# Side-chain changes in a minibinder against a DUF306 domain-containing protein

The target was a DUF306 domain-containing protein from Gammaproteobacteria, and the sequence used may represent a single domain of it.

Target sequence: MHNRSFLNICAILLMLRFNLLPTLAQQDPTLENTSWKLVSIHGFDDSEFIPSNPENYLLRFRLENRLQIEADCNQAGATWGLDGDSFTLRQLVTTRKLCIQPSLFNRYIMNLDQAASLMLEGDRLIIKSASEVDWMEFEPYVLTPSF

Starting sequence of the 73-residue minibinder: MPDFSKMTFFDFYEYLEENFFEPEYDFSNLKGLPEGEPVLLFNRGNIYFVMPDGRGRRLSEEESAALRRWMRQ

Predicted starting complex, target first:
Amino acid sequence: MHNRSFLNICAILLMLRFNLLPTLAQQDPTLENTSWKLVSIHGFDDSEFIPSNPENYLLRFRLENRLQIEADCNQAGATWGLDGDSFTLRQLVTTRKLCIQPSLFNRYIMNLDQAASLMLEGDRLIIKSASEVDWMEFEPYVLTPSF
Amino acid sequence: MPDFSKMTFFDFYEYLEENFFEPEYDFSNLKGLPEGEPVLLFNRGNIYFVMPDGRGRRLSEEESAALRRWMRQ
Repeated sequence: MHNRSFLNICAILLMLRFNLLPTLAQQDPTLENTSWKLVSIHGFDDSEFIPSNPENYLLRFRLENRLQIEADCNQAGATWGLDGDSFTLRQLVTTRKLCIQPSLFNRYIMNLDQAASLMLEGDRLIIKSASEVDWMEFEPYVLTPSF
Repeated sequence: MPDFSKMTFFDFYEYLEENFFEPEYDFSNLKGLPEGEPVLLFNRGNIYFVMPDGRGRRLSEEESAALRRWMRQ
């Protein structure tokens, strides 16, 4: 019974350090300064669309809620918002070049325009459409320049 | 009104360029506009066709539905 005060102090200090850790982890998975490469797009019938050239399907989350988008032969950009899991893109702008077929450009831009939620599941970033029948899976893009 | 269901993707963009009269929107301050080519802008459920100088036209409901249908293919 003699170490109850000491154990309580250690528990409090550990709790304080845990609380500080979440504060220091305001590295909390901010999307800012992260880059992602498309793994697959999923449709309503268990269809799966895999890019043959995944380095052309990138999401780069920039400062000030800017999203830089590589979309096959096209370039796109948007303003992203995230509130909990609720994810939106505003002012999604894209060029409209006709890419060499087959291309996932149309499906990719449609999913981005209809994006409604974003979640991290393991190392995967999951973006689901408002219809919930389509979603996209991304993995980290490790070759992004660190500026 | 053209029958959008019989247009290719290319035909639809040519239609938009040919019907770019009296654009009511100014997106010249929109970041990320590429030089020398038109863009599509998706914003708050609306779709706009935007020329390189930043002047834009909102797509009608029918035009928007046609574009979204093509993009689902």

The site comprised an exposed strand and its flanking loop residues, from target R90 to L98, together with a helical face bearing N106, I109, M110 and D113. In the starting design, the binder's second strand paired with the target strand through backbone hydrogen bonds from L40 and F42. Its first helix lay against target R96, and its second against the target helix.

All structures and binding outcomes were computed, and none was measured experimentally. Each variant was compared with the parent sequence, meaning the best design at that point.

## Y13R+M71Q

Y13R+M71Q was expected to weaken binding greatly. In the parent sequence, Y13 in the first helix rested against target R96, and M71 in the second covered target N106, I109 and M110. The variant could not be placed reliably on the target. Repulsion between arginines and poorer hydrophobic packing were both plausible causes, but their effects could not be separated.

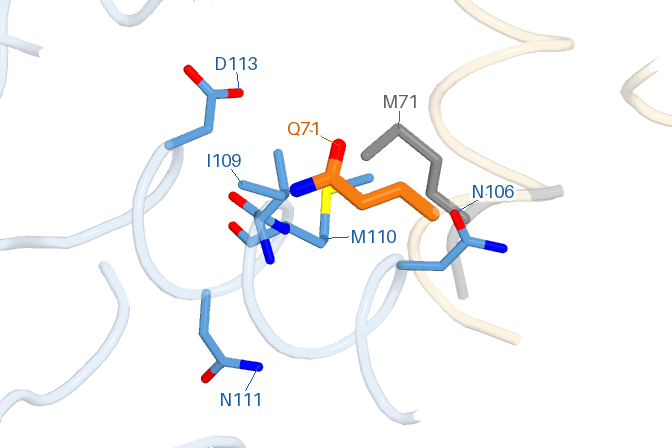
M71Q near target N106, I109 and M110, with the variant laid onto the parent's pose, the old side chain in gray, the new one in orange and target residues in blue. The close-ups each come from a single predicted structure, whose polar contacts are dashed; only those that persist from model to model count as bonds in the text.

## L41F

The predicted affinity of the L41F variant fell behind that of the parent sequence. Binder L41, on the pairing strand, had lain against target Q91 and V93, and no dependable binding mode emerged with phenylalanine. The aromatic ring may have fitted poorly alongside the paired strands.

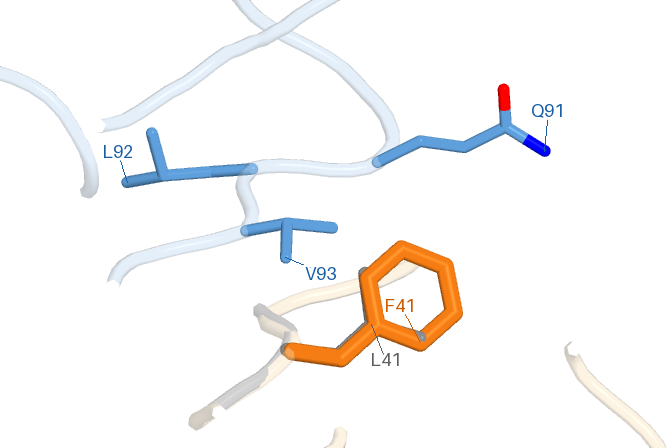
L41F beside target Q91, L92 and V93.

## V39S

V39S was assessed as a much better binder in the predictions. On the pairing strand, V39 had contacted target V93, T94 and T95, whereas serine only grazed V93 and T94. Nearby, binder E37 gained a salt bridge to target K97. The smaller side chain may have let the adjoining loop settle where this charge pair could form. V39S was carried forward.

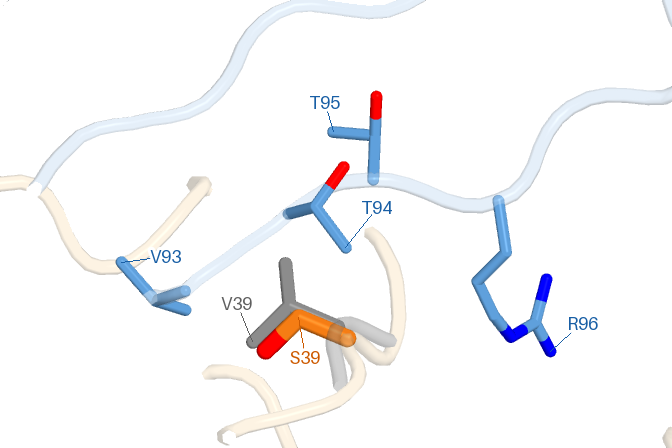
V39S beside target V93, T94, T95 and R96.

## R68Y

The computed effect of R68Y on binding was negative. In the second helix, R68 had leaned on target M110, and tyrosine exchanged that contact for a hydrogen bond to target D113. A flexible, positive side chain probably suited this pairing of a methionine and an acid better than a neutral ring did.

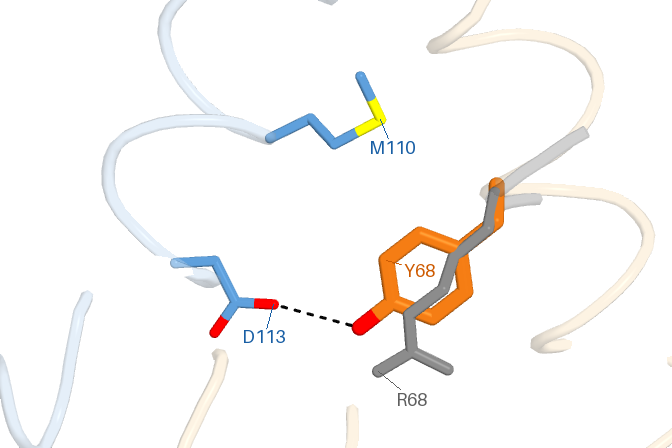
R68Y near target M110 and D113.

## L33Y

With L33Y installed, the binder was predicted to be markedly inferior. Both side chains at this loop position made only marginal contact with target V93. Elsewhere, binder P34 came to rest on V93, and binder K31 lost its packing against target R66. These shifts suggested that the larger residue rearranged the loop.

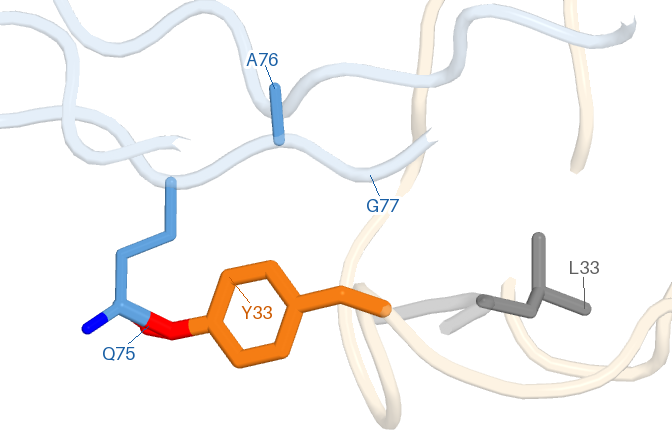
L33Y near target Q75, A76 and G77, with the parent binder laid onto the variant's pose.

## F9D+L30G

The modelled consequence of F9D+L30G for complex formation was a loss. F9 in the first helix had only brushed target L98 and N106, and aspartate made fuller contact with L98. In the binder loop, glycine gave up the packing of L30 against target Q91 and V93. Lost packing and a looser loop could account for the result, although neither change was tested alone.

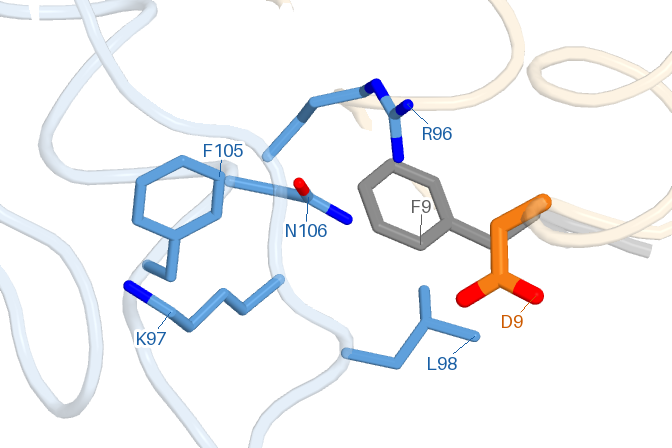
F9D near target R96, L98 and N106.

## R44G

R44G was expected to weaken binding. Binder R44, in the loop after the pairing strand, had sat close to the like charge of target R90. Glycine removed that apparent repulsion but made no stable contact, and binder R68 lost its packing on target M110. Any electrostatic relief was perhaps outweighed by greater loop flexibility.

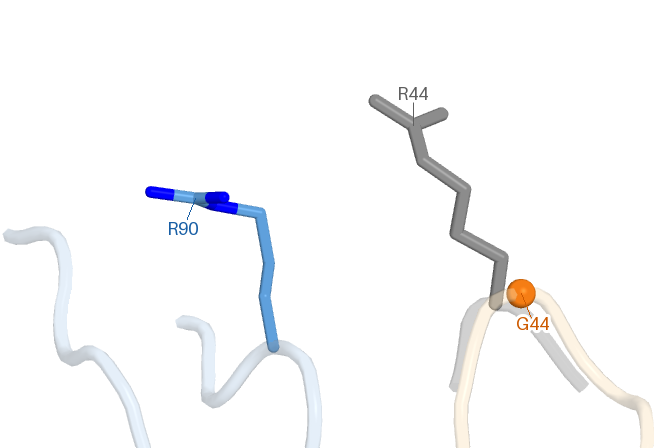
R44G beside target R90.

## E37L

The computed affinity of the E37L variant came out far behind that of the parent sequence. Loop residue E37 had touched target T95 and formed a salt bridge with target K97. Leucine contacted both but could not pair charges. Binder E17 also lost its salt bridge to target R96, while binder F9 gained packing there. Nonpolar contact appeared to be a poor substitute for charge pairing on this basic loop.

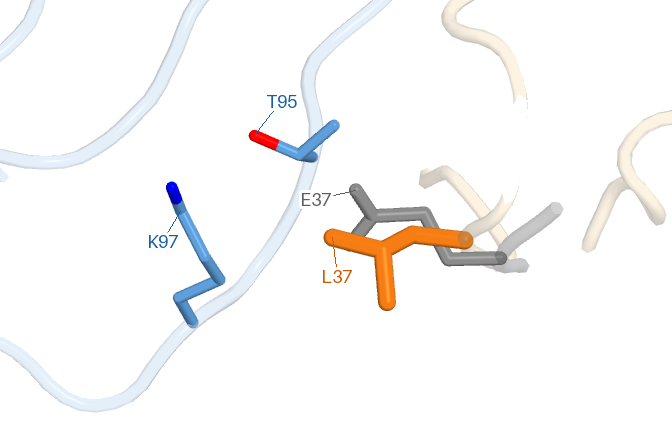
E37L beside target T95 and K97.

## E37N

E37N was predicted to be a much worse binder. Asparagine is polar, but shorter than the glutamate that had reached target T95 and K97, and uncharged. No reliable complex was obtained. Together with E37L, this suggested that the position needed negative charge, possibly with the reach of glutamate.

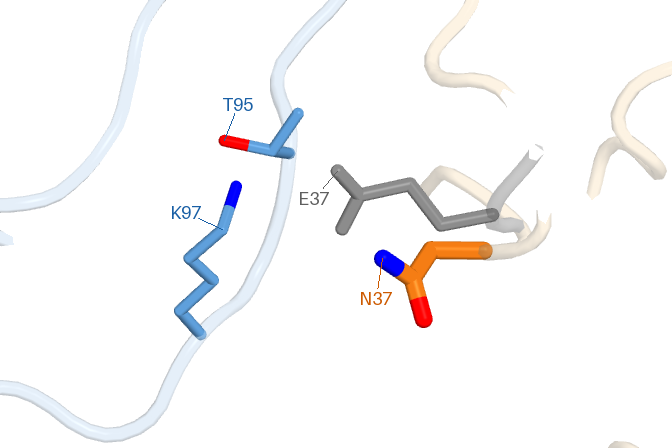
E37N near target T95 and K97, with the variant laid onto the parent's pose.

## K31W+M71V

The computed outcome for K31W+M71V was strongly negative for binding. Loop residue K31 had formed a salt bridge with target E64 and lain against target R66, whereas tryptophan spread over target R66, L67 and A78 without the bridge. Valine at binder position 71 kept contact with target N106 and M110 but no longer reached I109, and binder F42 gained contact with M110. Either change could have been responsible for the decline.

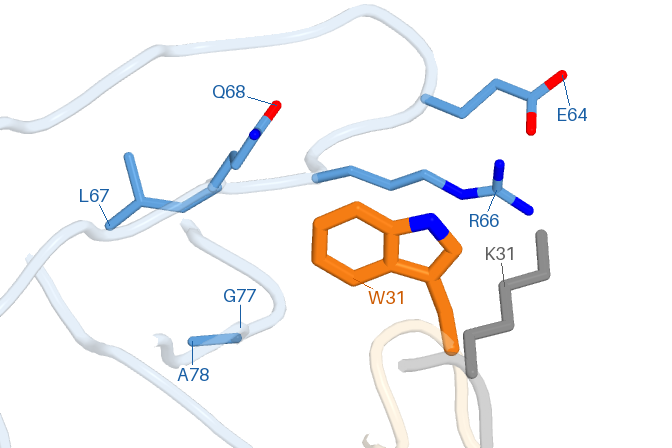
K31W near target E64, R66, L67 and A78.

## F9H+L41H

With F9H+L41H in place, the modelled binder was far inferior. Binder H9 settled against target L98, which phenylalanine had only skimmed, and binder H41 retained the leucine's contacts with target Q91 and V93. The contacts did not explain the result, although a preference for leucine at position 41 would agree with L41F.

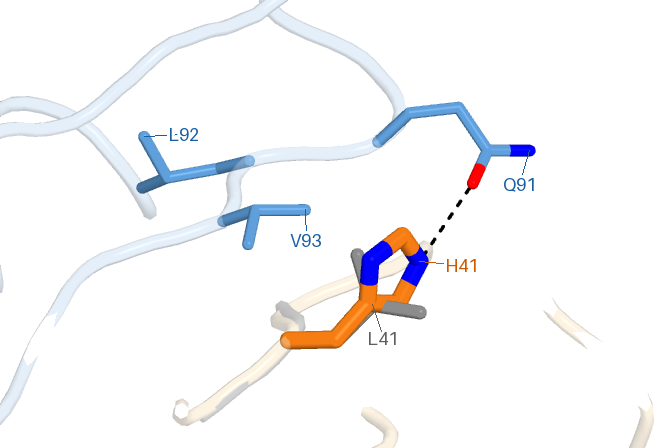
L41H beside target Q91, L92 and V93.

## F42L

F42L brought a large predicted loss in complex formation. Strand residue F42 had shared a backbone hydrogen bond with target L92 while packing against L92, I109 and D113. The variant had no well-defined placement. Leucine was probably too small to span the target's strand and helix as the ring had.

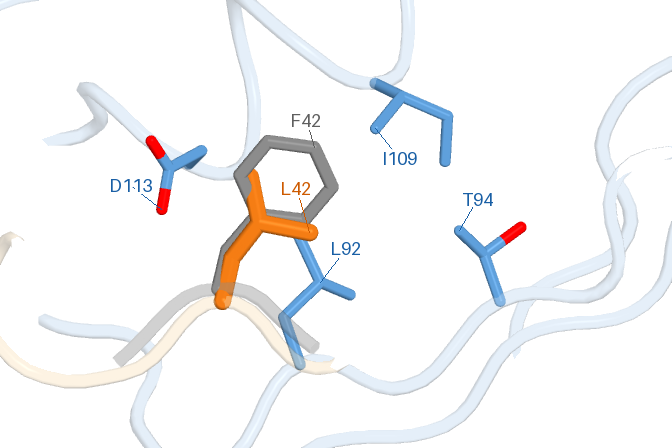
F42L among target L92, T94, I109 and D113.

## N43D

N43D was expected to improve binding. At the end of the pairing strand, N43 had contacted target Q91 and hydrogen-bonded to its backbone. Aspartate kept both interactions and added packing and a salt bridge with target R90. The benefit likely came from supplying a complementary charge with almost no change in shape. N43D joined V39S in the parent sequence.

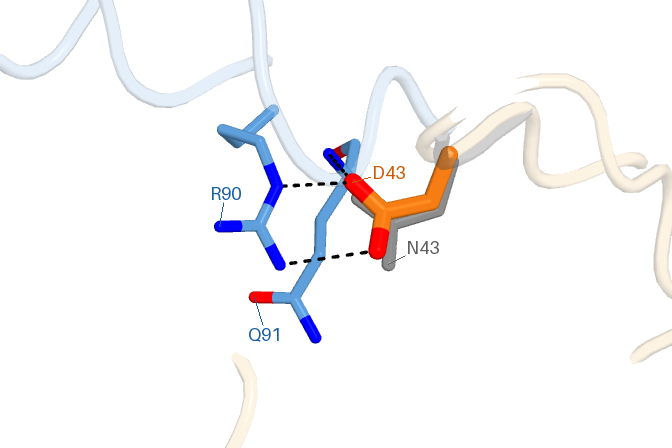
N43D beside target R90 and Q91.

## R44G in the N43D background

Set against the updated parent sequence, R44G came out behind in predicted affinity. Binder R44 now lay against target R90 despite their like charges, whereas glycine scarcely reached it. Binder D43 also lost its packing on R90. As before, removing the side chain may have left the loop less well supported.

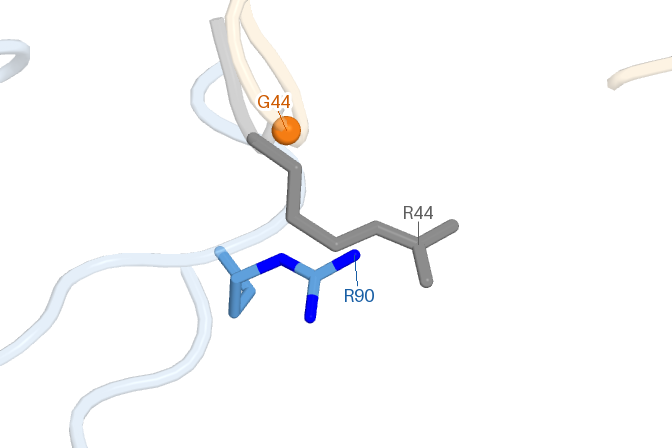
R44G beside target R90 in the N43D background.

## R44M

R44M was predicted to be a roughly neutral change. Methionine preserved the contact with target R90 without the like charge. Binder P38 and R72 gained contacts with target R96 and M110, respectively, while binder D43 lost its packing on R90. Taken with the glycine variants, this suggested that a long side chain mattered more here than its charge. The parent sequence kept R44.

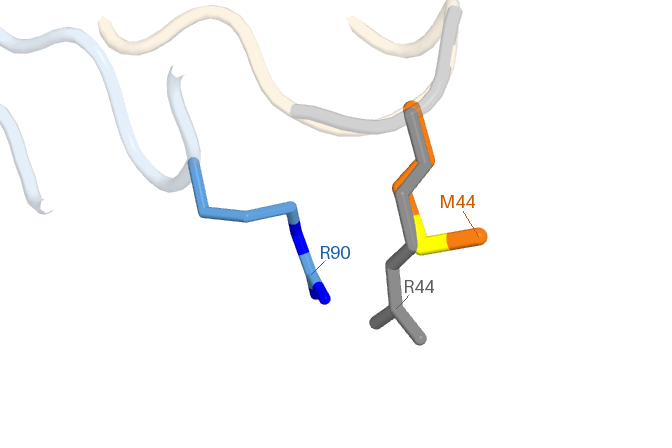
R44M beside target R90.

## F9Q+F10K

The computed effect of F9Q+F10K on binding was positive. In the parent's first helix, F9 had rested on target R96, and F10 had hardly touched target L98. Both new side chains packed against L98, and Q9 hydrogen-bonded to target N106. Binder Y13, P38 and R72 also gained contacts with target L98, R96 and M110, respectively.

Glutamine and lysine may have suited this patch because their methylene groups can cover a leucine while their polar ends meet water or a partner. Their separate contributions were not resolved, and both changes were carried forward.

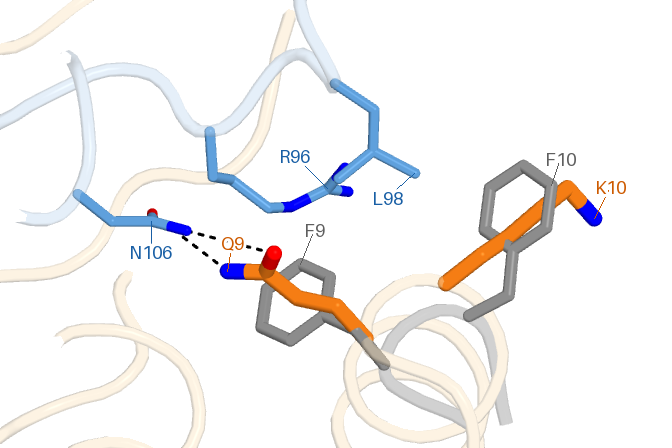
F9Q+F10K near target R96, L98 and N106.

## Y13E+F42L

With Y13E+F42L installed, the binder was predicted to be inferior. Binder Y13 had contacted target R96 and L98, and glutamate kept only R96, adding a salt bridge to it. Binder L42 retained the backbone hydrogen bond to target L92 and the contact with D113, but lost the packing on L92 and I109. Binder P38 and L41 also lost contact with target R96 and V93, respectively. The earlier F42L variant pointed to the missing ring as a likely cause, leaving the effect of Y13E uncertain.

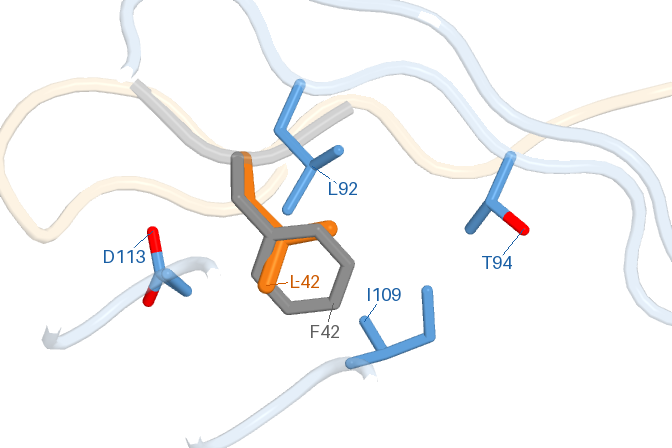
F42L in the Y13E+F42L variant, among target L92, T94, I109 and D113.

## L30F

The modelled consequence of L30F for binding was a loss. Phenylalanine contacted target Q91 and V93 just as leucine had, while neighbouring binder K31 lost its salt bridge to target E64. The ring may have displaced the loop, but the contacts alone did not establish a cause.

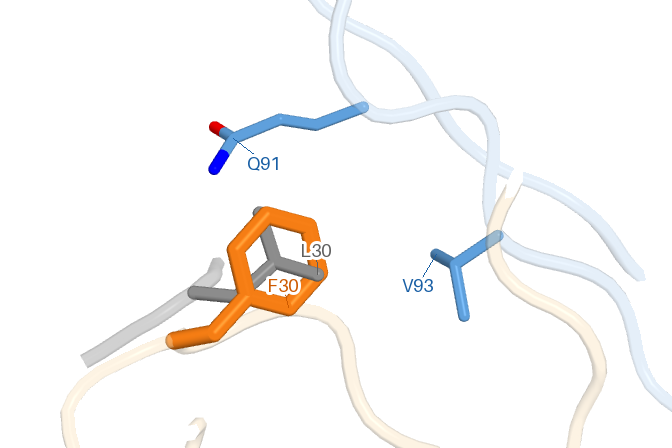
L30F beside target Q91 and V93.

## K31P

K31P was expected to leave binding about as it was. Proline maintained the loop's contact with target R66 but gave up the salt bridge to target E64, and binder D43 lost its packing on target R90. The E64 bridge therefore appeared dispensable, making its loss an unlikely sole explanation for L30F or K31W+M71V. The parent sequence kept K31.

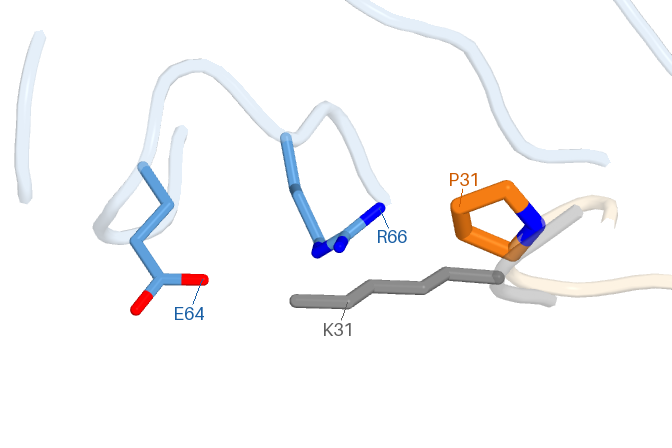
K31P near target E64 and R66.

## V39S+N43D+F9Q+F10K

The best design overall carried V39S+N43D+F9Q+F10K. It was predicted to bind far better than the starting design, and its interface was modelled with confidence.

Final sequence: MPDFSKMTQKDFYEYLEENFFEPEYDFSNLKGLPEGEPSLLFDRGNIYFVMPDGRGRRLSEEESAALRRWMRQ

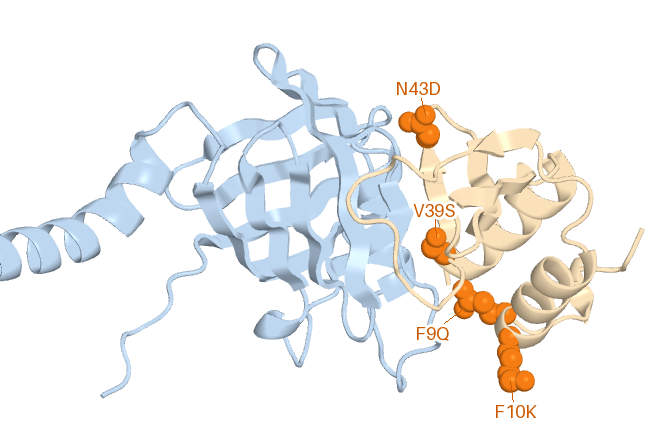
The whole final complex, with the target in pale blue, the binder in pale orange and the side chains that differ from the start as orange spheres.

## What the predictions favored

The predictions favored a binder that paired with the target strand, with backbone hydrogen bonds from binder L40 and F42 to target T94 and L92. Position 42 was best served by an aromatic ring reaching target L92 and I109, and positions 30 and 41 by leucines against target Q91 and V93. At binder position 39, a small serine was strongly preferred to valine despite making less contact.

Around this core, the favored design met the target's basic residues with acids: binder E37 with K97, D43 with R90 and E17 with R96, although E17 was never varied. Binder Q9 and K10, favored as a pair of long polar side chains, joined Y13 around target L98. Binder M71, R68 and R72 covered the target helix, and position 44 accepted a long side chain, either arginine or methionine.

The predictions argued against neutralizing binder E37, shrinking F42, placing glycine at position 44, or introducing the aromatic residues tried at positions 30, 33, 41 and 68. Overall, they favored a close fit along the strand and well-placed negative charges over added bulk.